Biochemist: Which surface does this nanobody cover on its target, a DUF4102 domain-containing protein from Mesorhizobium?

Target: MAHGESAVKITKRTVDAVKANGTDFYVFDSELIGFGIRVRSTGAMSYIVRYRAGSGRSAPVKRVTIAKVGKVTPDQARDVADITRVAEIRGGRLS

Starting binder: QVQLAETGGGLVQPGGARTLSCAASESLSNLLLMGWYRQAPGKPRELVAEITSDGGIKYGDSLKGRFTISRDNAANTVNLQMNNLAPEDTALYYCNALGLGRGRLTEYWGQGTQVTVSS

Folding the sequences together gives this model.
Amino acid sequence: MAHGESAVKITKRTVDAVKANGTDFYVFDSELIGFGIRVRSTGAMSYIVRYRAGSGRSAPVKRVTIAKVGKVTPDQARDVADITRVAEIRGGRLS
Amino acid sequence: QVQLAETGGGLVQPGGARTLSCAASESLSNLLLMGWYRQAPGKPRELVAEITSDGGIKYGDSLKGRFTISRDNAANTVNLQMNNLAPEDTALYYCNALGLGRGRLTEYWGQGTQVTVSS
């Protein structure tokens, strides 16, 4: 029997479907590793990017807030997240 | 890992009614939304109806009023009541869900159940 599942990217459909449930949680994207939405217990939602700060599997994981959901589209947030992650990983960003 | 199983398809006369049911292998509370899509031969798959975990409902543009989606948390199913069926409703009807499988946004599809409306 053919059943299907696939990791999918965050879209407007996703944003509209996500509801607060009294806890903090994350919804992660399939197109850009580390990109997602942080959902606060209050219902506040922000796009974030998560990455390892440094080389190797022991490097600490960092999270950077990109924008509040609603201020930009998911695609716009993803583009900013990609640029942000690259700059942070390389350690060459201007302080 | 979510598996979706559709039931309720078959042959129906024009003007008739039919209820489709979709059983999920996990609690509906673990899914962001569930719903139904359909695909007629040679046409793209289109939204029929979807319902979010908090009960919000969206219908496809031409289907509101004839179709009703509901969910039964105790039975762990999402149901589509279809009324006043017409030949243009002939399609393969798929159950669909969005969830957070293995920490990532994941879309799930059932195998589909055929509804055929013919005189």
């Amino acid at each position: 029997m053919a059943h299907g599942e696939s990791a999918v990217k965050i879209t407007k459909r996703t944003v509209d479907a996500v509801k607060a449930n009294g806890t903090d949680f994350y919804v992660f994207d399939s197109e850009l590793i580390g990109f997602g939405i942080r959902v606060r217990s209050t219902g506040a939602m922000s796009y974030i990017v998560r990455y390892r700060a440094g080389s190797g599997r022991s490097a600490p994981v960092k999270r950077v807030t990109i924008a509040k959901v609603g201020k930009v589209t998911p695609d716009q947030a993803r583009d900013v997240a990609d640029i942000t992650r690259v700059a942070e990983i390389r350690g060459g960003r201007l302080s | 890992q979510v598996q979706l199983a559709e039931t309720g398809g078959g042959l129906v006369q024009p003007g008739g009614a039919r209820t489709l049911s979709c059983a999920a292998s996990e609690s509906l509370s673990n899914l962001l939304l569930m719903g139904w899509y359909r695909q007629a031969p040679g046409k793209p798959r289109e939204l029929v109806a979807e319902i979010t975990s908090d009960g919000g409902i969206k219908y496809g543009d031409s289907l509101k009023g004839r179709f009703t989606i509901s969910r039964d948390n105790a039975a762990n199913t999402v149901n589509l009541q279809m009324n006043n069926l017409a030949p243009e409703d002939t399609a393969l009807y798929y159950c669909n869900a969005l969830g957070l499988g293995r920490g990532r946004l994941t879309e799930y599809w059932g195998q589909g159940t055929q509804v055929t409306v013919s005189s």

Structural biologist: The N-terminal region: a strand from G4 to A7, a short helix carrying R13 and A17, and a strand from F25 to F28. Numbering is sequential along each chain, without antibody conventions. All structures and outcomes here are computed, not measured. Each trial mutates the binder and is compared with the template, the best design so far.

Biochemist: Trial 1 is L105I in CDR3. The leucine rests against target V8, I10, T14 and V27, with backbone hydrogen bonds to V8 and F28. Is the binder likely to get stickier?

Structural biologist: Yes, likely stickier, and this becomes the template. Isoleucine keeps V8, T14 and V27 but loses I10 and the F28 bond. Its branching may suit a strand-like backbone, though the contacts alone don't explain the gain.

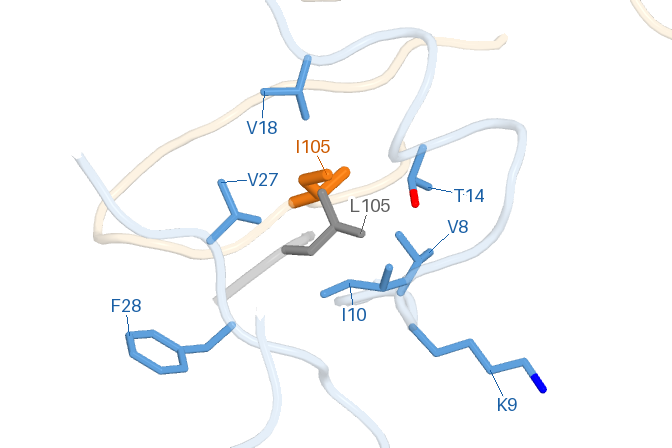
L105I beside target V8, T14 and V27, with the old side chain gray, the new one orange and target residues blue. Throughout, dashed lines are the polar contacts of just the one model drawn; the text follows the consensus of the predictions, so the two can differ.

Biochemist: Trial 2 combines D54E, N96Y and L100H. D54 forms a salt bridge with target K19, N96 hydrogen-bonds to R13, and L100 lies on F25 and V27. What's your estimate for binding?

Structural biologist: It weakens greatly, by this estimate. No reliable bound arrangement emerges, so I can't single out a mutation.

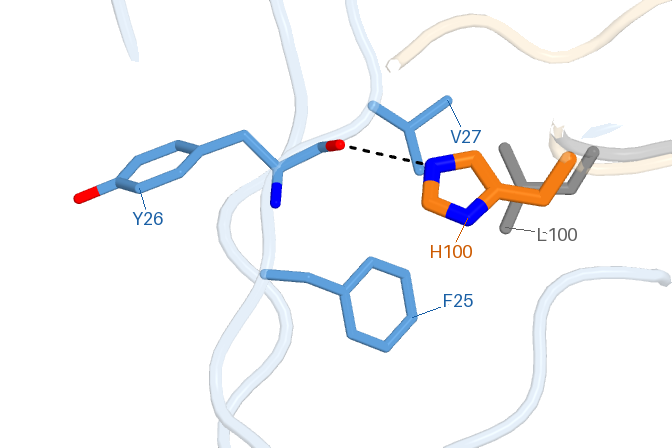
L100H with target F25, Y26 and V27.

Biochemist: Trial 3 is G103Y, where glycine makes a backbone hydrogen bond to target F28. Is predicted binding better?

Structural biologist: No, it's worse. That bond survives, but tyrosine adds no contact of its own. The loop may need glycine's backbone freedom.

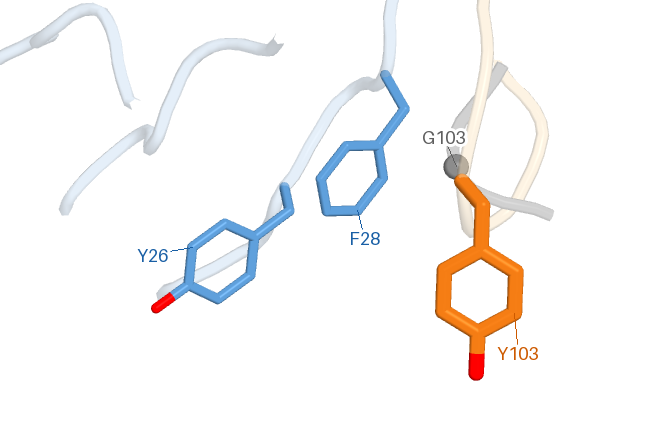
G103Y with target Y26 and F28.

Biochemist: Trial 4 makes S53D, D54R and R104Y. S53 grazes target K19, D54 pairs with it, and R104 hydrogen-bonds to the D29 backbone. Do we lose predicted affinity?

Structural biologist: Yes, it falls sharply. D53 takes over the salt bridge, and Y104 spreads across target A7, F28, D29 and S30. R54 hardly reaches the target, and its positive charge near K19 is a plausible but unproven culprit.

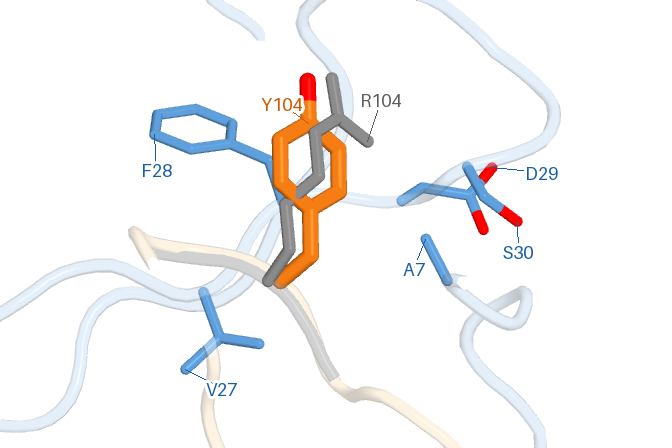
R104Y with target A7 and V27 through S30.

Biochemist: Trial 5 has L98I, I105V and E107S. L98 touches target R13 and T14, and I105 touches V8, T14 and V27. E107 bonds to the S6 backbone and forms a salt bridge with R13. Likely stickier?

Structural biologist: No, likely far less sticky, with no dependable model of the complex. Altering hydrophobic packing while removing a salt bridge may be too much at once.

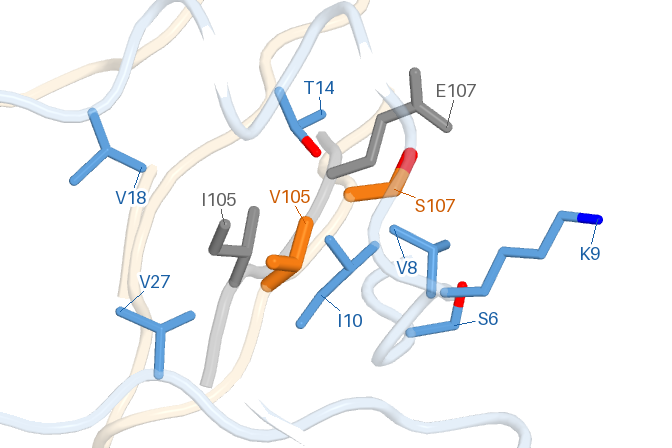
I105V and E107S with target residues including S6, V8, T14 and V27.

Biochemist: Trial 6 is L100W, replacing the leucine on target F25 and V27. Does it strengthen, weaken or preserve binding?

Structural biologist: It weakens it severely, by this estimate. The binder finds no convincing placement, perhaps because tryptophan is too bulky there.

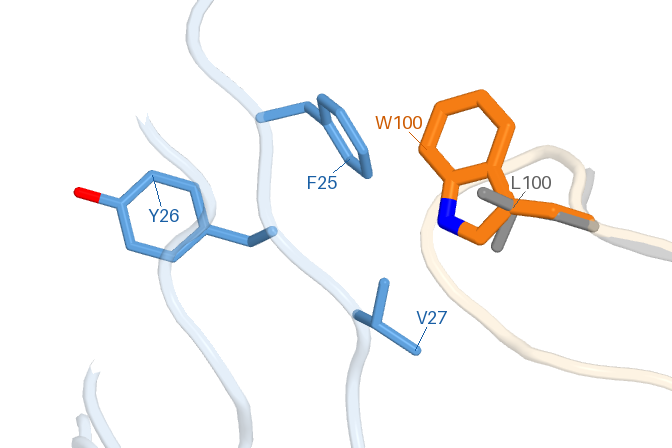
L100W with target F25, Y26 and V27.

Biochemist: Trial 7 pairs R104Y with T106I. R104 bonds to the target's D29 backbone, while T106 only brushes E5, S6 and A7. Is predicted binding better?

Structural biologist: Better, yes, and both enter the template. Y104 covers A7, F28, D29 and S30, and I106 settles against E5 and A7. Broader packing probably helps, though I can't divide the credit. It also suggests the CDR2 mutations caused the loss in trial 4.

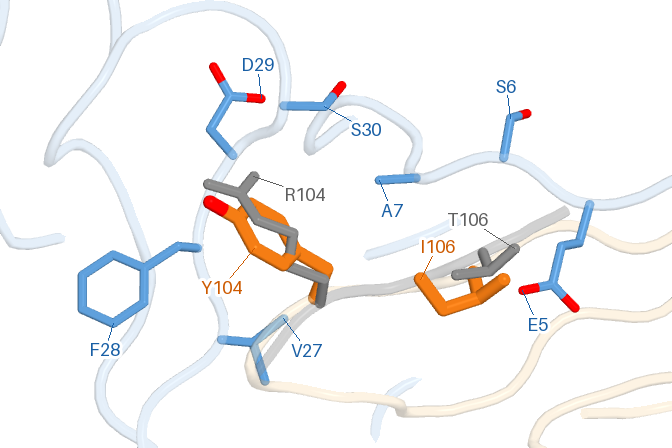
R104Y and T106I with target E5 through A7 and V27 through S30.

Biochemist: Trial 8 makes G103L, Y104N and I106E, changing the glycine bonded to target F28 and the side chains flanking A7. Do we lose predicted affinity?

Structural biologist: Yes, it falls. L103 keeps the backbone bond. N104 hydrogen-bonds to the F28 backbone but covers less surface, and E106 sits near target E5. Lost packing, repulsion and a stiffer loop could all contribute.

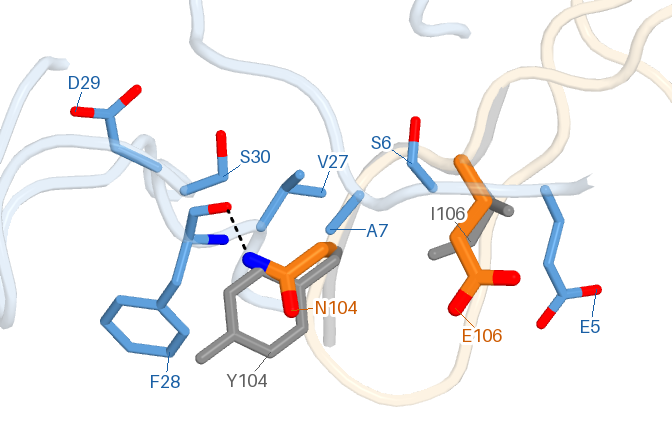
Y104N and I106E with target E5 through A7 and V27 through S30.

Biochemist: Trial 9 is G99K, at a CDR3 position with no lasting target contact. Likely stickier?

Structural biologist: No, likely about unchanged, so the template stays. Lysine finds no steady partner either, which probably explains the tolerance.

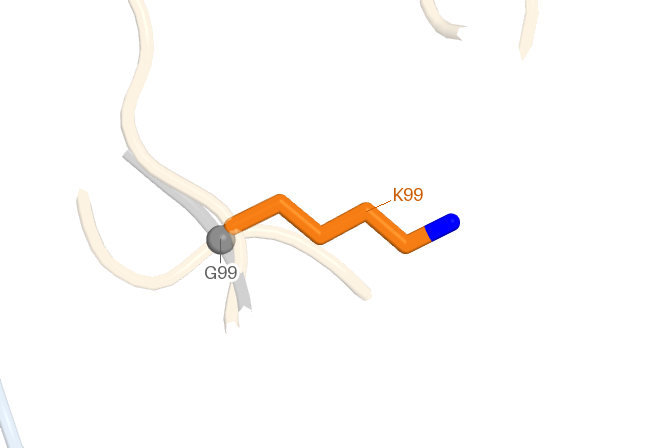
G99K, with no target residue close enough to draw.

Biochemist: Trial 10 joins L100I and Y104D. The leucine contacts target F25 and V27, and the tyrosine spans A7 and F28 through S30. Your estimate for binding?

Structural biologist: It weakens, by this estimate. I100 keeps only V27, and D104 only A7. Reduced packing is the likely cost, and aspartate may also be unwelcome near target D29.

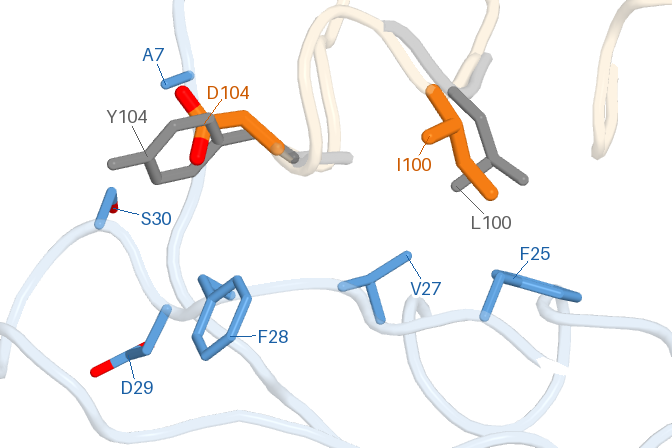
Y104D and L100I with target A7, F25 and V27 through S30.

Biochemist: Trial 11 is L33K in CDR1, where leucine leans on target A17. Is predicted binding better?

Structural biologist: No, worse. Lysine keeps A17 and hydrogen-bonds to the R13 backbone, but brings a positive charge close to that arginine. Repulsion probably outweighs the new bond.

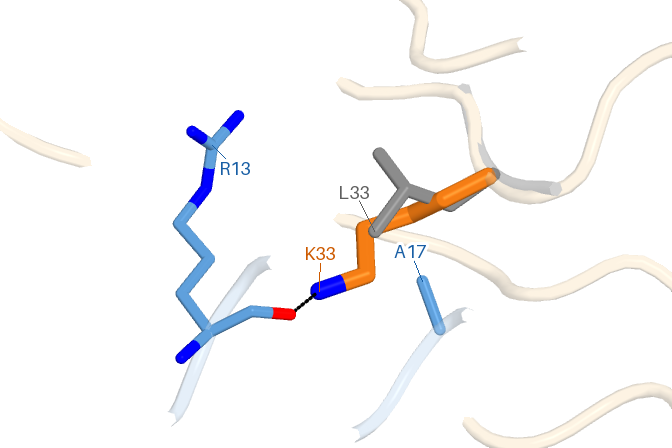
L33K with target R13 and A17.

Biochemist: Trial 12 makes L98D and Y108N. L98 lies against target R13 and T14, and Y108 against E5. Do we lose predicted affinity?

Structural biologist: Yes, heavily. N108 still meets E5, but D98 scarcely reaches T14, and binder N96 and E107 lose their bonds to R13. The leucine may help hold that network together.

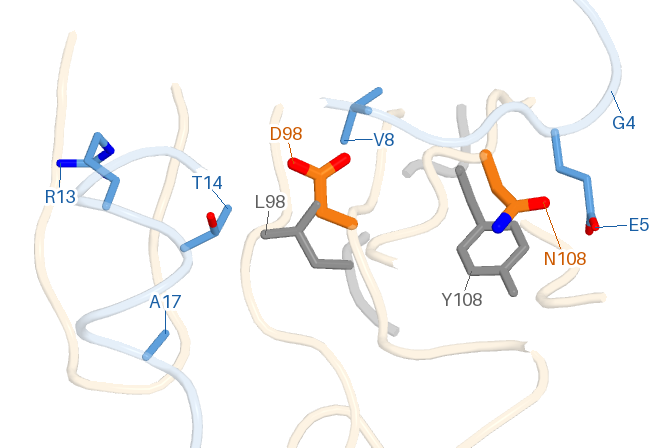
L98D and Y108N with target residues including E5, R13 and T14.

Biochemist: Trial 13 combines L33E, at the contact with target A17, and G103M, at the backbone bond to F28. Likely stickier?

Structural biologist: No, likely less sticky, although E33 gains a salt bridge with R13 and M103 keeps the bond. Replacing the glycine may be the cost again, or position 33 may prefer a hydrophobic residue to either charge.

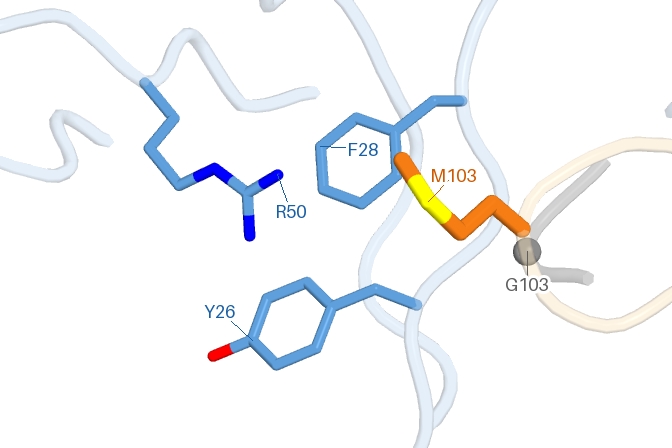
G103M with target Y26, F28 and R50.

Biochemist: Trial 14 has Y104H and E107K. The tyrosine covers target A7 and F28 through S30, and the glutamate pairs with R13. Your estimate for binding?

Structural biologist: It weakens greatly, by this estimate. Histidine lets go of D29 and S30. K107 keeps the backbone bond to S6 but turns attraction to R13 into repulsion, which I suspect matters more.

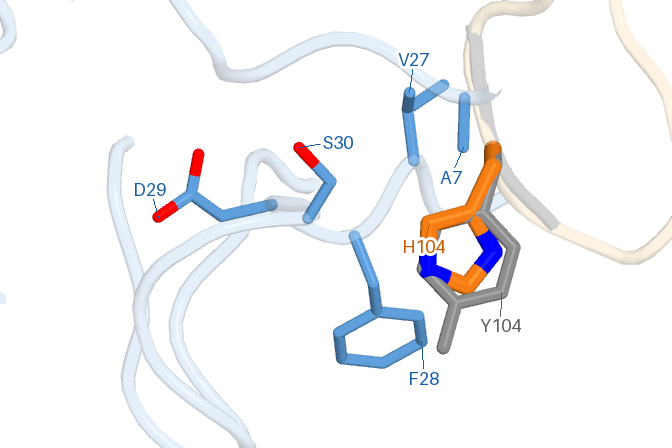
Y104H with target A7 and V27 through S30.

Biochemist: Trial 15 makes L32I, L98E and I106L. L32 touches target A17 and V18, L98 touches R13 and T14, and I106 touches E5 and A7. Is predicted binding better?

Structural biologist: No, far worse, and no trustworthy complex emerges. Putting a charge at 98 is the most drastic change, but it isn't isolated.

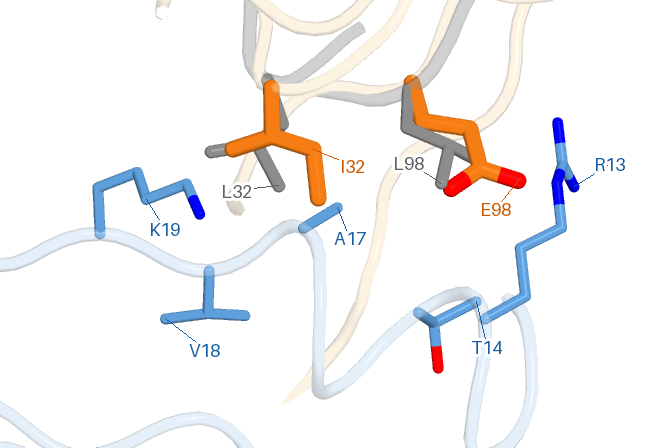
L98E and L32I, laid onto the template's pose, with target R13, T14 and A17 through K19.

Biochemist: Trial 16 pairs D54H with Y104N, replacing the salt-bridge partner of target K19 and the ring over F28 through S30. Do we lose predicted affinity?

Structural biologist: Yes, it drops. H54 touches A17 and K19 without the salt bridge, and N104 again trades broad packing for a hydrogen bond to the F28 backbone. Either could account for it.

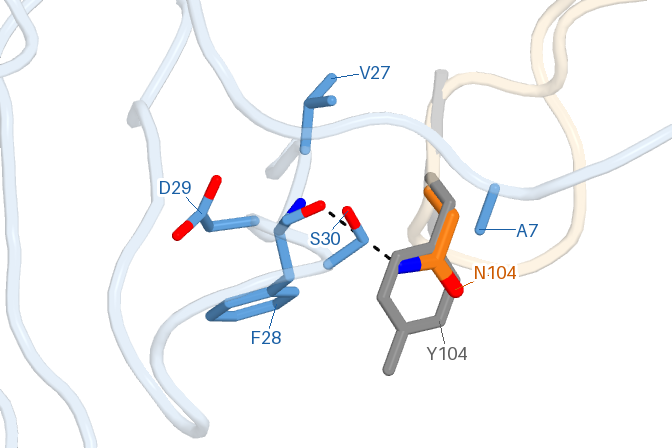
Y104N with target A7 and V27 through S30.

Biochemist: Trial 17 makes M34I in CDR1, with T52L and G56T in CDR2. None of these positions holds a steady target contact. Likely stickier?

Structural biologist: Yes, likely stickier, and all three join the template. L52 reaches target A17, while binder Y37 meets R13 and K58 forms a salt bridge with D16. The binder may sit more snugly on the helix. I34 and T56 stay out of contact, but could help indirectly.

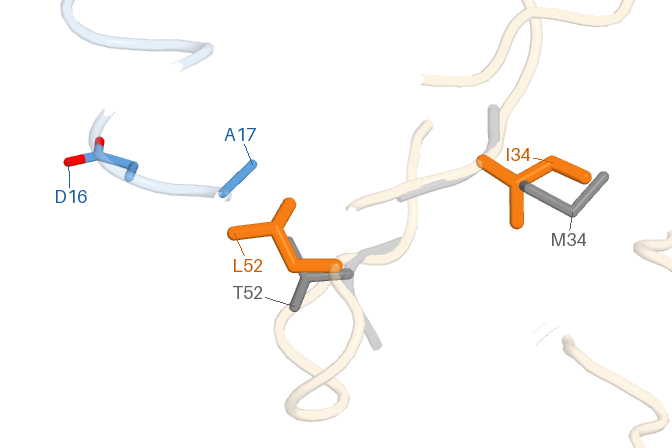
T52L and M34I with target D16 and A17.

Biochemist: Trial 18 combines S53Y and N96E. S53 skims target K19, and N96 hydrogen-bonds to R13. Your estimate for binding?

Structural biologist: It weakens, by this estimate. Y53 gains contact with A17, V18 and K19, and E96 forms a salt bridge with R13. Binder L32, Y37 and D54 each lose some packing, so the additions may displace a better fit.

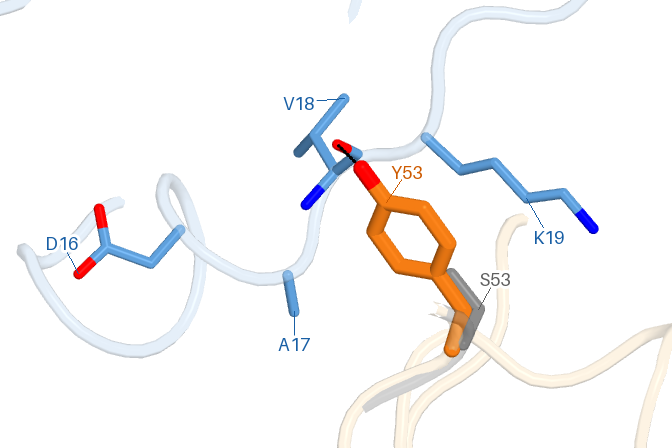
S53Y with target D16 through K19.

Biochemist: Trial 19 is L98S alone, at the contact with target R13 and T14. Is predicted binding better?

Structural biologist: No, far worse. Serine only grazes R13, and binder I105 loses target V18. This isolates the leucine's importance, probably as hydrophobic filling against the helix.

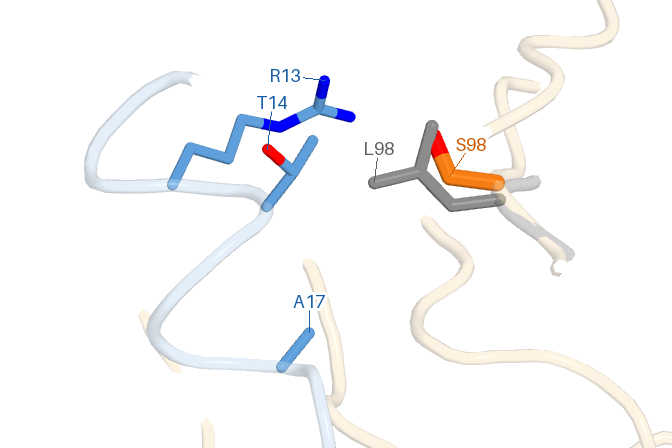
L98S with target R13, T14 and A17.

Biochemist: Which design is best overall?

Structural biologist: The template from trial 17, carrying M34I, T52L, G56T, R104Y, L105I and T106I. It is predicted to bind far better than the starting design, with a confidently modelled interface.

Final binder: QVQLAETGGGLVQPGGARTLSCAASESLSNLLLIGWYRQAPGKPRELVAEILSDGTIKYGDSLKGRFTISRDNAANTVNLQMNNLAPEDTALYYCNALGLGRGYIIEYWGQGTQVTVSS

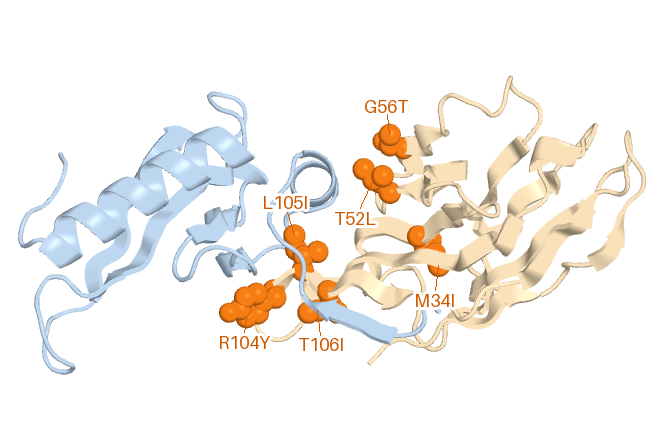
The final complex, with the target pale blue, the binder pale orange and side chains that differ from the start as orange spheres.

Biochemist: So what does this target want from a binder?

Structural biologist: The predictions favor a binder whose backbone pairs with the target's: G103 with F28, I105 with V8, E107 with S6 and W109 with G4. They favor isoleucine at 105, leucine at 98 against the helix and leucine at 100 on V27. Tyrosine at 104 with isoleucine at 106 suits the surface around target A7, while L32, L33 and L52 cover A17. In the favored design, binder E50, N96 and E107 engage target R13, D54 pairs with K19, and K58 with D16.

They disfavor serine at 98, tryptophan at 100, tyrosine at 103 and lysine at 33. Less certainly, since those mutations came in groups, they argue against smaller polar residues at 104 and like charges facing target E5, R13 or K19. An added salt bridge is no guarantee of better predicted binding, so preserve the close packing around it.